# A minibinder on the surface of a KNR4-like protein

The surface covered by this binder combined an aromatic patch, formed by phenylalanines and tryptophans in and beside a helix, with neighbouring loops and acidic side chains. It belonged to a KNR4-like cell wall assembly/cell proliferation coordinating protein from Actinomycetes, possibly a single domain of it. All structures and outcomes here were computed, and none was measured.

Target sequence: MDAPRTRGHWLGLDLDALWTDSDWSRESYTEGPPGEALVREVEAQLGVRLPDSYVKLAQVRNGGALARTAFVGDGLGRADDLVEVVALYAIGRTAPHSLLGAFSTWFWREEWGYPDLGVVVADTPSAGHDLVMLDYRHCGPRGEPAVVHVDQDLDYRVLALAPDFATFVRGLVDVHALGDQGVLP

Starting binder, 93 residues: MSKRYKAKITIRYKGKTVENVVEGITLESLLIIMKSLKKKFPSLSKKDIRKISRQVRLLALKLVEEGIKKGTVIEEDENGNEIIIDIEVEILD

Structure prediction before any mutation:
């Protein structure tokens, strides 16, 4: 058992059902699949290694608006705490919401005061008042980062959502399914 | 799936006024508002501008959700000077 490829990050997940599309969301969040050279350039500029699951997801669809927009984690401390996530960032530099795009991590640090803990990878409906980030503080720049929610309105409170990117994406659910389960008010 | 709307945002501070009209409160519209605040009120700190941006978003969302056309929020800068934020919304078909 020395072939960890069996942890195929996306086995059993319907990746076609993950996304929703419009012309606007494609222009805002989506790029073509990144080649190895682009991934290395993005990693070099960010000073980190990106999660393999994120790079592999980008080979199928590189950034975009999500159809499954709700994350309800016991890691938020209360069962009624809900993080709404509307889009994943592209690995690239062309889309505004790409890792090296106009709304890169550097923009969020400089203009919106976000802490220097890692990389912004997902957008929310708050227009930048909360974000989802890869958190490299505990694993170092080449480790496997946790996925965290950072809330500017709560003085940049950092809460863990998932131990890795694949677990985070798998935890996204349709907001209507939460209503059926009685989780939403 | 929020409603489409126009918002007229009027910010009064130290006897001067900034007005912006935007289609919905988005990151882009907030950046336009923040830029005009920096231009008109260069003495406002980044922290105060972010606070205004937050209040603009929250007030506009409340007006649209409750079907109210107009609302006002009063904030203060770091020195206690009033910042008056008026928003008028118009729902688009």
């Amino acid at each position: 058992m020395d072939a960890p490829r069996t942890r195929g990050h996306w086995l059993g997940l319907d990746l076609d059902a993950l996304w929703t599309d419009s012309d606007w969301s494609r222009e805002s969040y989506t790029e073509g699949p990144p080649g190895e050279a682009l991934v290395r350039e993005v990693e070099a500029q960010l000073g980190v290694r990106l999660p393999d699951s994120y790079v592999k997801l980008a080979q199928v669809r590189n950034g975009g608006a999500l159809a499954r927009t709700a994350f309800v984690g016991d890691g938020l401390g209360r069962a009624d705490d809900l993080v709404e996530v509307v889009a994943l960032y592209a690995i690239g530099r062309t889309a505004p919401h790409s890792l090296l795009g106009a709304f890169s991590t550097w923009f969020w640090r400089e203009e919106w005061g976000y802490p220097d803990l890692g990389v912004v990878v997902a957008d929310t409906p708050s227009a930048g008042h909360d974000l989802v980030m890869l958190d490299y503080r505990h694993c170092g720049p080449r480790g496997e980062p946790a996925v965290v929610h950072v809330d500017q309105d709560l003085d940049y409170r950092v809460l863990a959502l998932a131990p890795d990117f694949a677990t985070f994406v798998r935890g996204l659910v349709d907001v209507h399914a939460l209503g059926d389960q009685g989780v939403l008010p | 799936m929020s409603k489409r709307y126009k918002a007229k945002i009027t910010i009064r501070y130290k006897g001067k006024t900034v007005e912006n009209v935007v289609e919905g409160i988005t990151l882009e519209s907030l950046l336009i508002i923040m830029k005009s605040l920096k231009k008109k009120f260069p003495s406002l700190s980044k922290k105060d501008i972010r606070k205004i941006s937050r209040q603009v978003r929250l007030l506009a969302l409340k007006l649209v959700e409750e079907g109210i056309k107009k609302g006002t929020v009063i904030e203060e800068d770091e020195n206690g000077n009033e910042i008056i934020i008026d928003i008028e919304v118009e729902i688009l078909d």

The binder's first helix laid L27, L30, L31 and M34 against the aromatic patch (target F103, F107, W108 and W112), while its K38 paired with target E111. The second helix presented K46, R50, R54 and R57 to a stretch that included target E110, W112, H129 and D153. Each trial was compared with the parent, the best design up to that point. All substitutions were in the binder.

## Trial 1: L30H, S53L

L30, in the first helix, lay against target W112, and S53, in the second, grazed W112 and H129. Under these substitutions, predicted binding was far better, and the variant became the parent. H30 kept the tryptophan contact and hydrogen-bonded to H129, which L53 only brushed. R50 gained a hydrogen bond to the target's E110 backbone, while R54 and R57 gave up some contact with H129. Histidine's ability to pack and hydrogen-bond at once may have helped, but neither substitution was tested alone.

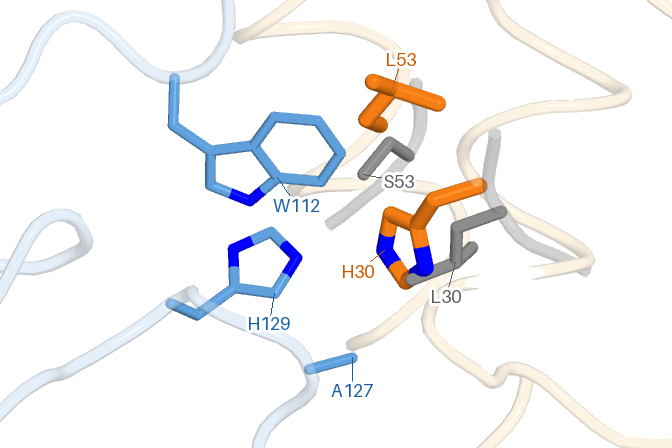
L30H and S53L near target W112, A127 and H129, with old side chains gray, new ones orange and target residues blue. Here and below, any dashes link polar atoms that lie close in one sampled model; a bond that most other predictions lack is treated as absent in the text.

## Trial 2: L27H, R50K, R54Y

L27 rested on target F103, W108 and W112. R50 hydrogen-bonded to the backbone of E110 and E111 and lay against W112 and G113, and R54 formed a salt bridge with D153. The predicted consequence for complex formation was a large loss, and the parent was kept. No reliable pose emerged. A polar ring among aromatics, lysine's more limited hydrogen bonding and the missing charge opposite D153 were all plausible causes.

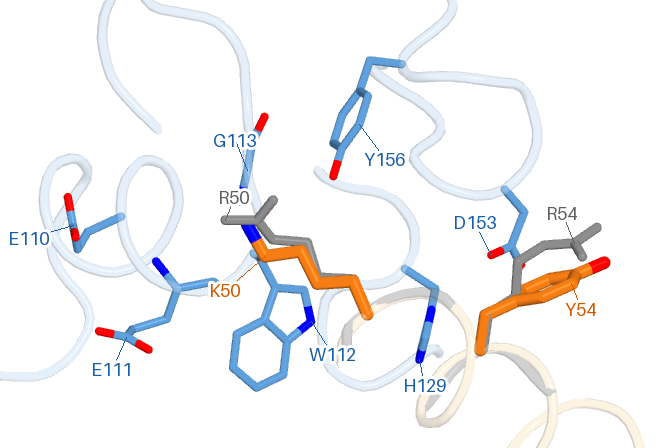
R50K and R54Y overlaid on the parent's pose, near target E110, E111, W112 and D153.

## Trial 3: L31F, M34H, K38E

Along the first helix, L31 touched target F103, F107 and W112, M34 touched W112, and K38 paired with E111. With these substitutions applied, modelled binding was greatly reduced, so the parent stood. The binder could not be placed with confidence. K38E presumably turned attraction into repulsion, and the rigid rings may have fitted less well than leucine and methionine.

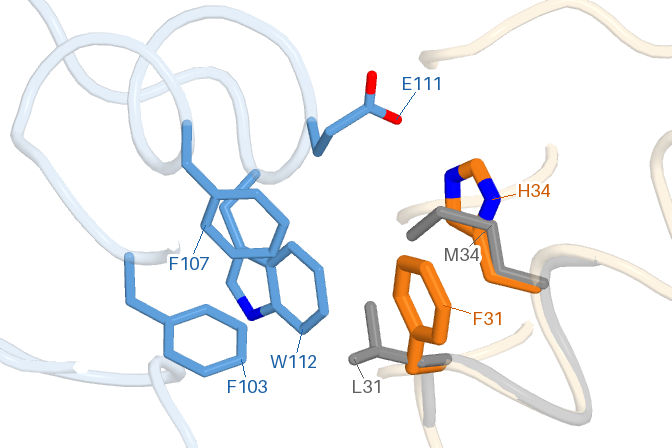
L31F and M34H overlaid on the parent's pose, beside target F103, F107, E111 and W112.

## Trial 4: L27P, L31V

Both leucines sat on target F103 and W112, with L27 also reaching W108 and L31 reaching F107. Once these substitutions were engineered in, the target was predicted to find the binder a looser partner, and the parent remained. P27 met H97, F103, W108 and A127, and V31 kept F103 and F107. Binder E28 now hydrogen-bonded to H97 and leaned on F103. Neither smaller residue reached W112, a loss that may have outweighed the gains in this background.

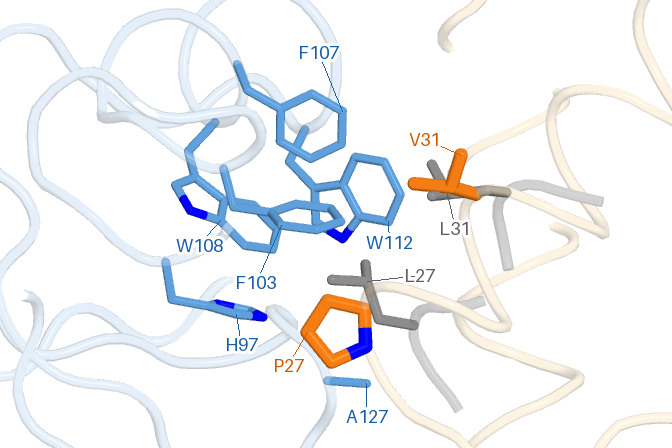
L27P and L31V among target H97, F103, F107, W108, W112 and A127.

## Trial 5: S2K, Y5F, S45T

S2 and S45 lay in loops and Y5 in the first strand, none in lasting contact with the target. The variant was predicted to gain affinity and became the parent. The new residues made no lasting contact either, so the interface offered no explanation. An indirect effect on the binder's fold was possible.

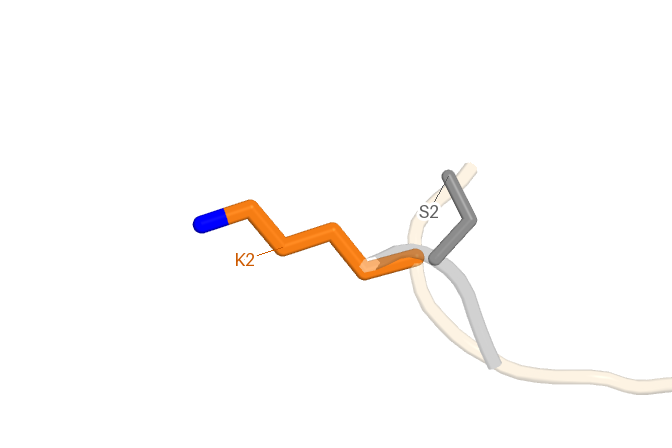
S2K, with no target residue close enough to be drawn.

## Trial 6: L27H, L31V, R57I

L27 and L31 covered the aromatic patch, while R57, in the second helix, lay along target S126 and H129. Under these substitutions, computed binding was far worse, and the parent was retained. The variant had no dependable pose. Histidine at 27 had now appeared in both this variant and an earlier one that fared badly, but removing the long, charged R57 could equally have been responsible.

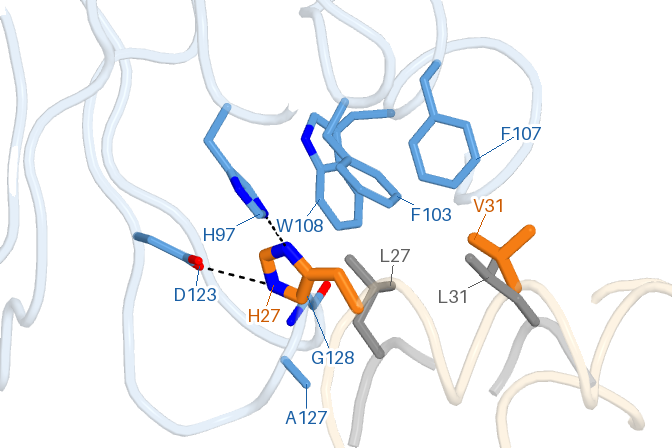
L27H and L31V near target H97, F103, F107, W108 and A127.

## Trial 7: A7Q, L27P, L31V

A7, in the first strand, had no persistent target contact, and the leucines still lay on the aromatic patch. The predicted consequence for complex formation was a gain, making this variant the parent. P27, V31 and E28 repeated their contacts from trial 4. H30 gained packing against target A127 but lost its hydrogen bond to H129, and R50 left G113.

The same pair had scored as a setback before, so its value apparently depended on the background, which now included Q7, K2, F5 and T45. The contacts did not explain the reversal.

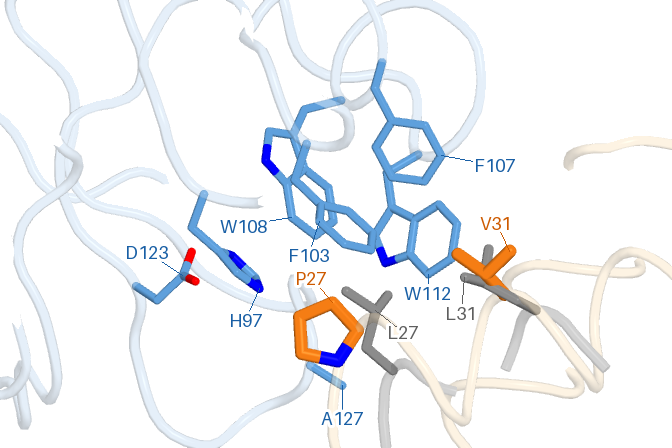
L27P and L31V beside target H97, F103, F107, W108, W112 and A127.

## Trial 8: H30I, L53I, R57A

H30 touched target W112 and A127, and L53 now rested on W112. R57 lay along S126 and H129 and, in this parent, paired with D153. With these substitutions applied, predicted binding was sharply reduced, and the parent stayed. No pose was trustworthy. Alanine could not supply arginine's reach or charge, and the β-branched isoleucines may have suited the helices poorly.

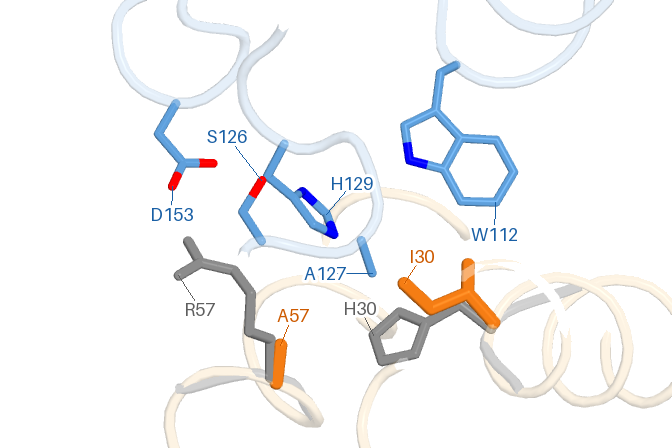
H30I and R57A overlaid on the parent's pose, near target W112, S126, A127, H129 and D153.

## Trial 9: P27E, E28S, K46A

P27 nestled among target H97, F103, W108 and A127, and E28 engaged H97 and F103. K46, in the second helix, bound both the backbone and the carboxylate of E110. Thus engineered, the binder was expected to be a far looser partner, and it was set aside. Its placement was uncertain. Charge had entered a largely nonpolar site just as the polar links to H97 and E110 were cut back, and any of these changes could have mattered.

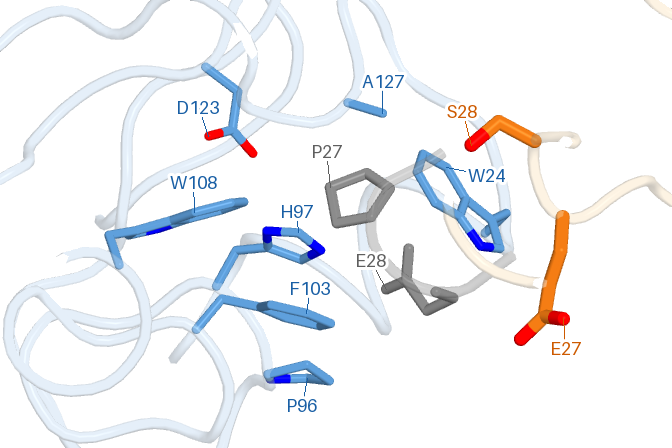
P27E and E28S overlaid on the parent's pose, near target H97, F103, W108 and D123.

## Trial 10: P27S, V31T, K46I

P27 and V31 shared target F103, with V31 also touching F107, while K46 held E110. The variant was predicted to lose much of its affinity, leaving the parent in place. No convincing pose was found. Hydroxyl groups probably suited the aromatic patch poorly, and isoleucine could not pair with E110.

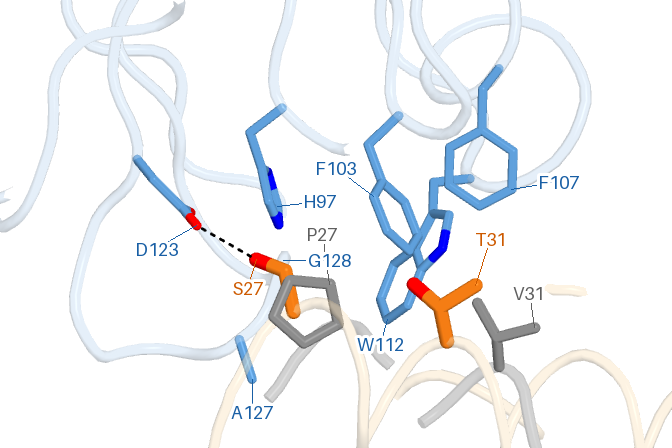
P27S and V31T near target H97, F103, F107 and W112.

## Trial 11: K38P, L53K, R54L

K38 and R54 formed salt bridges with target E111 and D153, respectively, and L53 leaned on W112. Under these substitutions, modelled binding was far worse, and the parent continued. The complex had no well-defined arrangement. The charges for those salt bridges were gone, proline may have distorted the first helix, and lysine brought charge to a nonpolar contact.

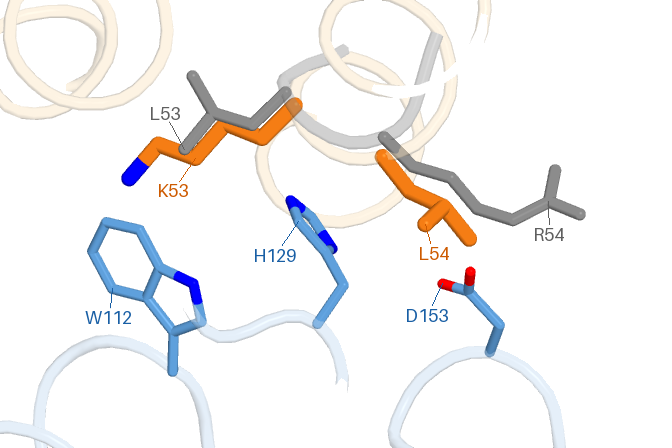
L53K and R54L overlaid on the parent's pose, beside target W112, H129 and D153.

## Trial 12: K2I, P27E, R57S

K2 only skimmed target P125, P27 occupied its site by F103 and W108, and R57 spanned S126, H129 and D153. The computed consequence for complex formation was a loss, and the parent was kept. I2 made no lasting contact. E27 retained proline's packing partners but came close to the like-charged D123, and S57 merely grazed H129. H30 gained a hydrogen bond to the A127 backbone, while E28 lost its bond to H97.

Repulsion and the missing salt bridge were likely costs. Because a pose survived here, glutamate at 27 seemed insufficient by itself to account for trial 9.

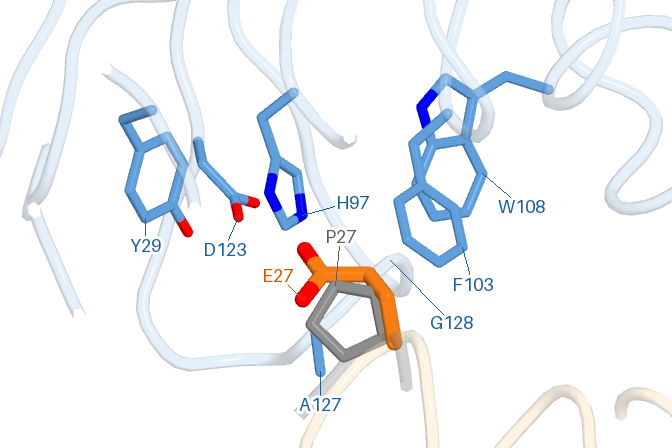
P27E near target H97, F103, W108, D123 and A127.

## Trial 13: P27F, K46I, R50M

P27 sat between the aromatic patch and target H97 and A127. K46 and R50 hydrogen-bonded to the backbone around E110, with R50 also lying on W112. With these substitutions applied, expected binding was greatly reduced, and the parent held. No pose could be assigned reliably. Neither isoleucine nor methionine could donate those hydrogen bonds, and phenylalanine may have crowded position 27.

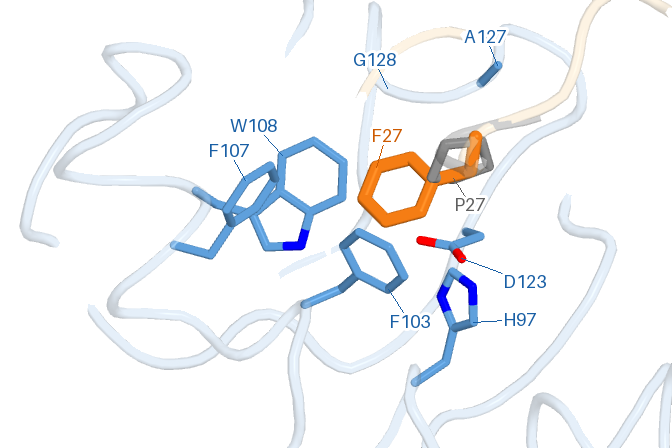
P27F among target H97, F103, F107, W108 and A127.

## Trial 14: F5Y, V31L, L53Y

F5 had no sustained target contact, V31 touched target F103 and F107, and L53 touched W112. With these changes engineered in, the target was predicted to find a much looser partner, so the parent was unchanged. The binder's position was unresolved. Y5 and L31 had both served in earlier parents, which cast suspicion on the bulky Y53, although leucine at 31 might also have fitted poorly alongside P27.

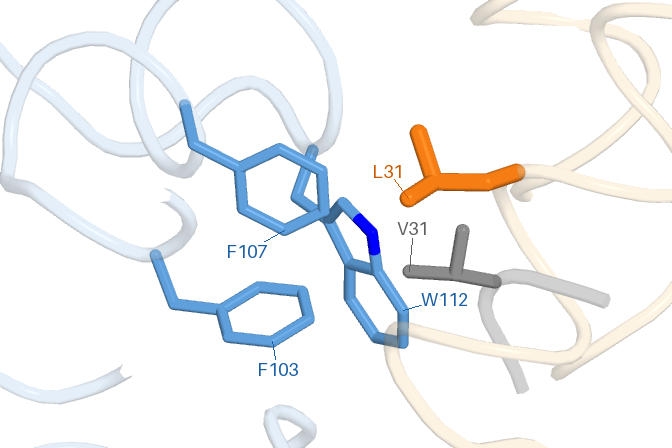
V31L beside target F103, F107 and W112.

## Trial 15: E28L, V31I

E28 hydrogen-bonded to target H97 and lay on F103, next to V31 on F103 and F107. The variant was predicted to lose a great deal of affinity and was not carried forward. It yielded no credible pose. Leucine could not hydrogen-bond to H97, and isoleucine's extra carbon may have disturbed the fit. Added hydrophobicity evidently did not suffice.

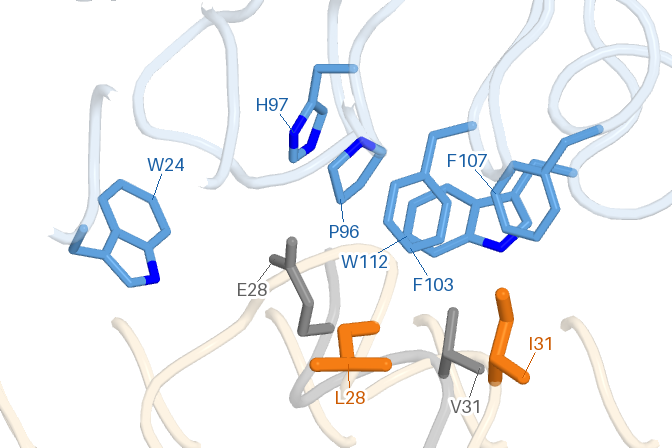
V31I and E28L near target H97, F103, F107 and W112.

## What the target asked of a binder

The best design came from trial 7. It carried S2K, Y5F, A7Q, L27P, L30H, L31V, S45T and S53L, had a confidently modelled interface, and was predicted to bind far better than the start.

Final sequence: MKKRFKQKITIRYKGKTVENVVEGITPESHVIIMKSLKKKFPSLTKKDIRKILRQVRLLALKLVEEGIKKGTVIEEDENGNEIIIDIEVEILD

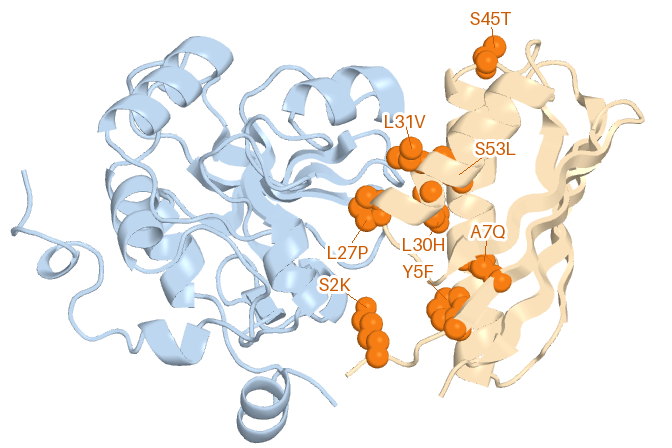
The final complex, with the target pale blue, the binder pale orange and side chains that differ from the start as orange spheres.

The predictions favored nonpolar side chains at binder positions 27 and 31, against target F103, F107 and W108. Leucines served, and the compact proline and valine pair did better only in the later background. Around target W112, the favored design placed H30, M34 and L53. At the polar margins it used E28 to hydrogen-bond to H97, and long basic residues elsewhere: K38 for E111, K46 for E110, R50 for the adjoining backbone, and R54 and R57 for D153.

The predictions disfavored variants that removed these basic residues or E28, put an acid near target D123 or E111, introduced polar groups at 27 or 31, or placed large rings at 27, 31 or 53. Because substitutions always came in groups, these preferences described combinations more securely than individual residues.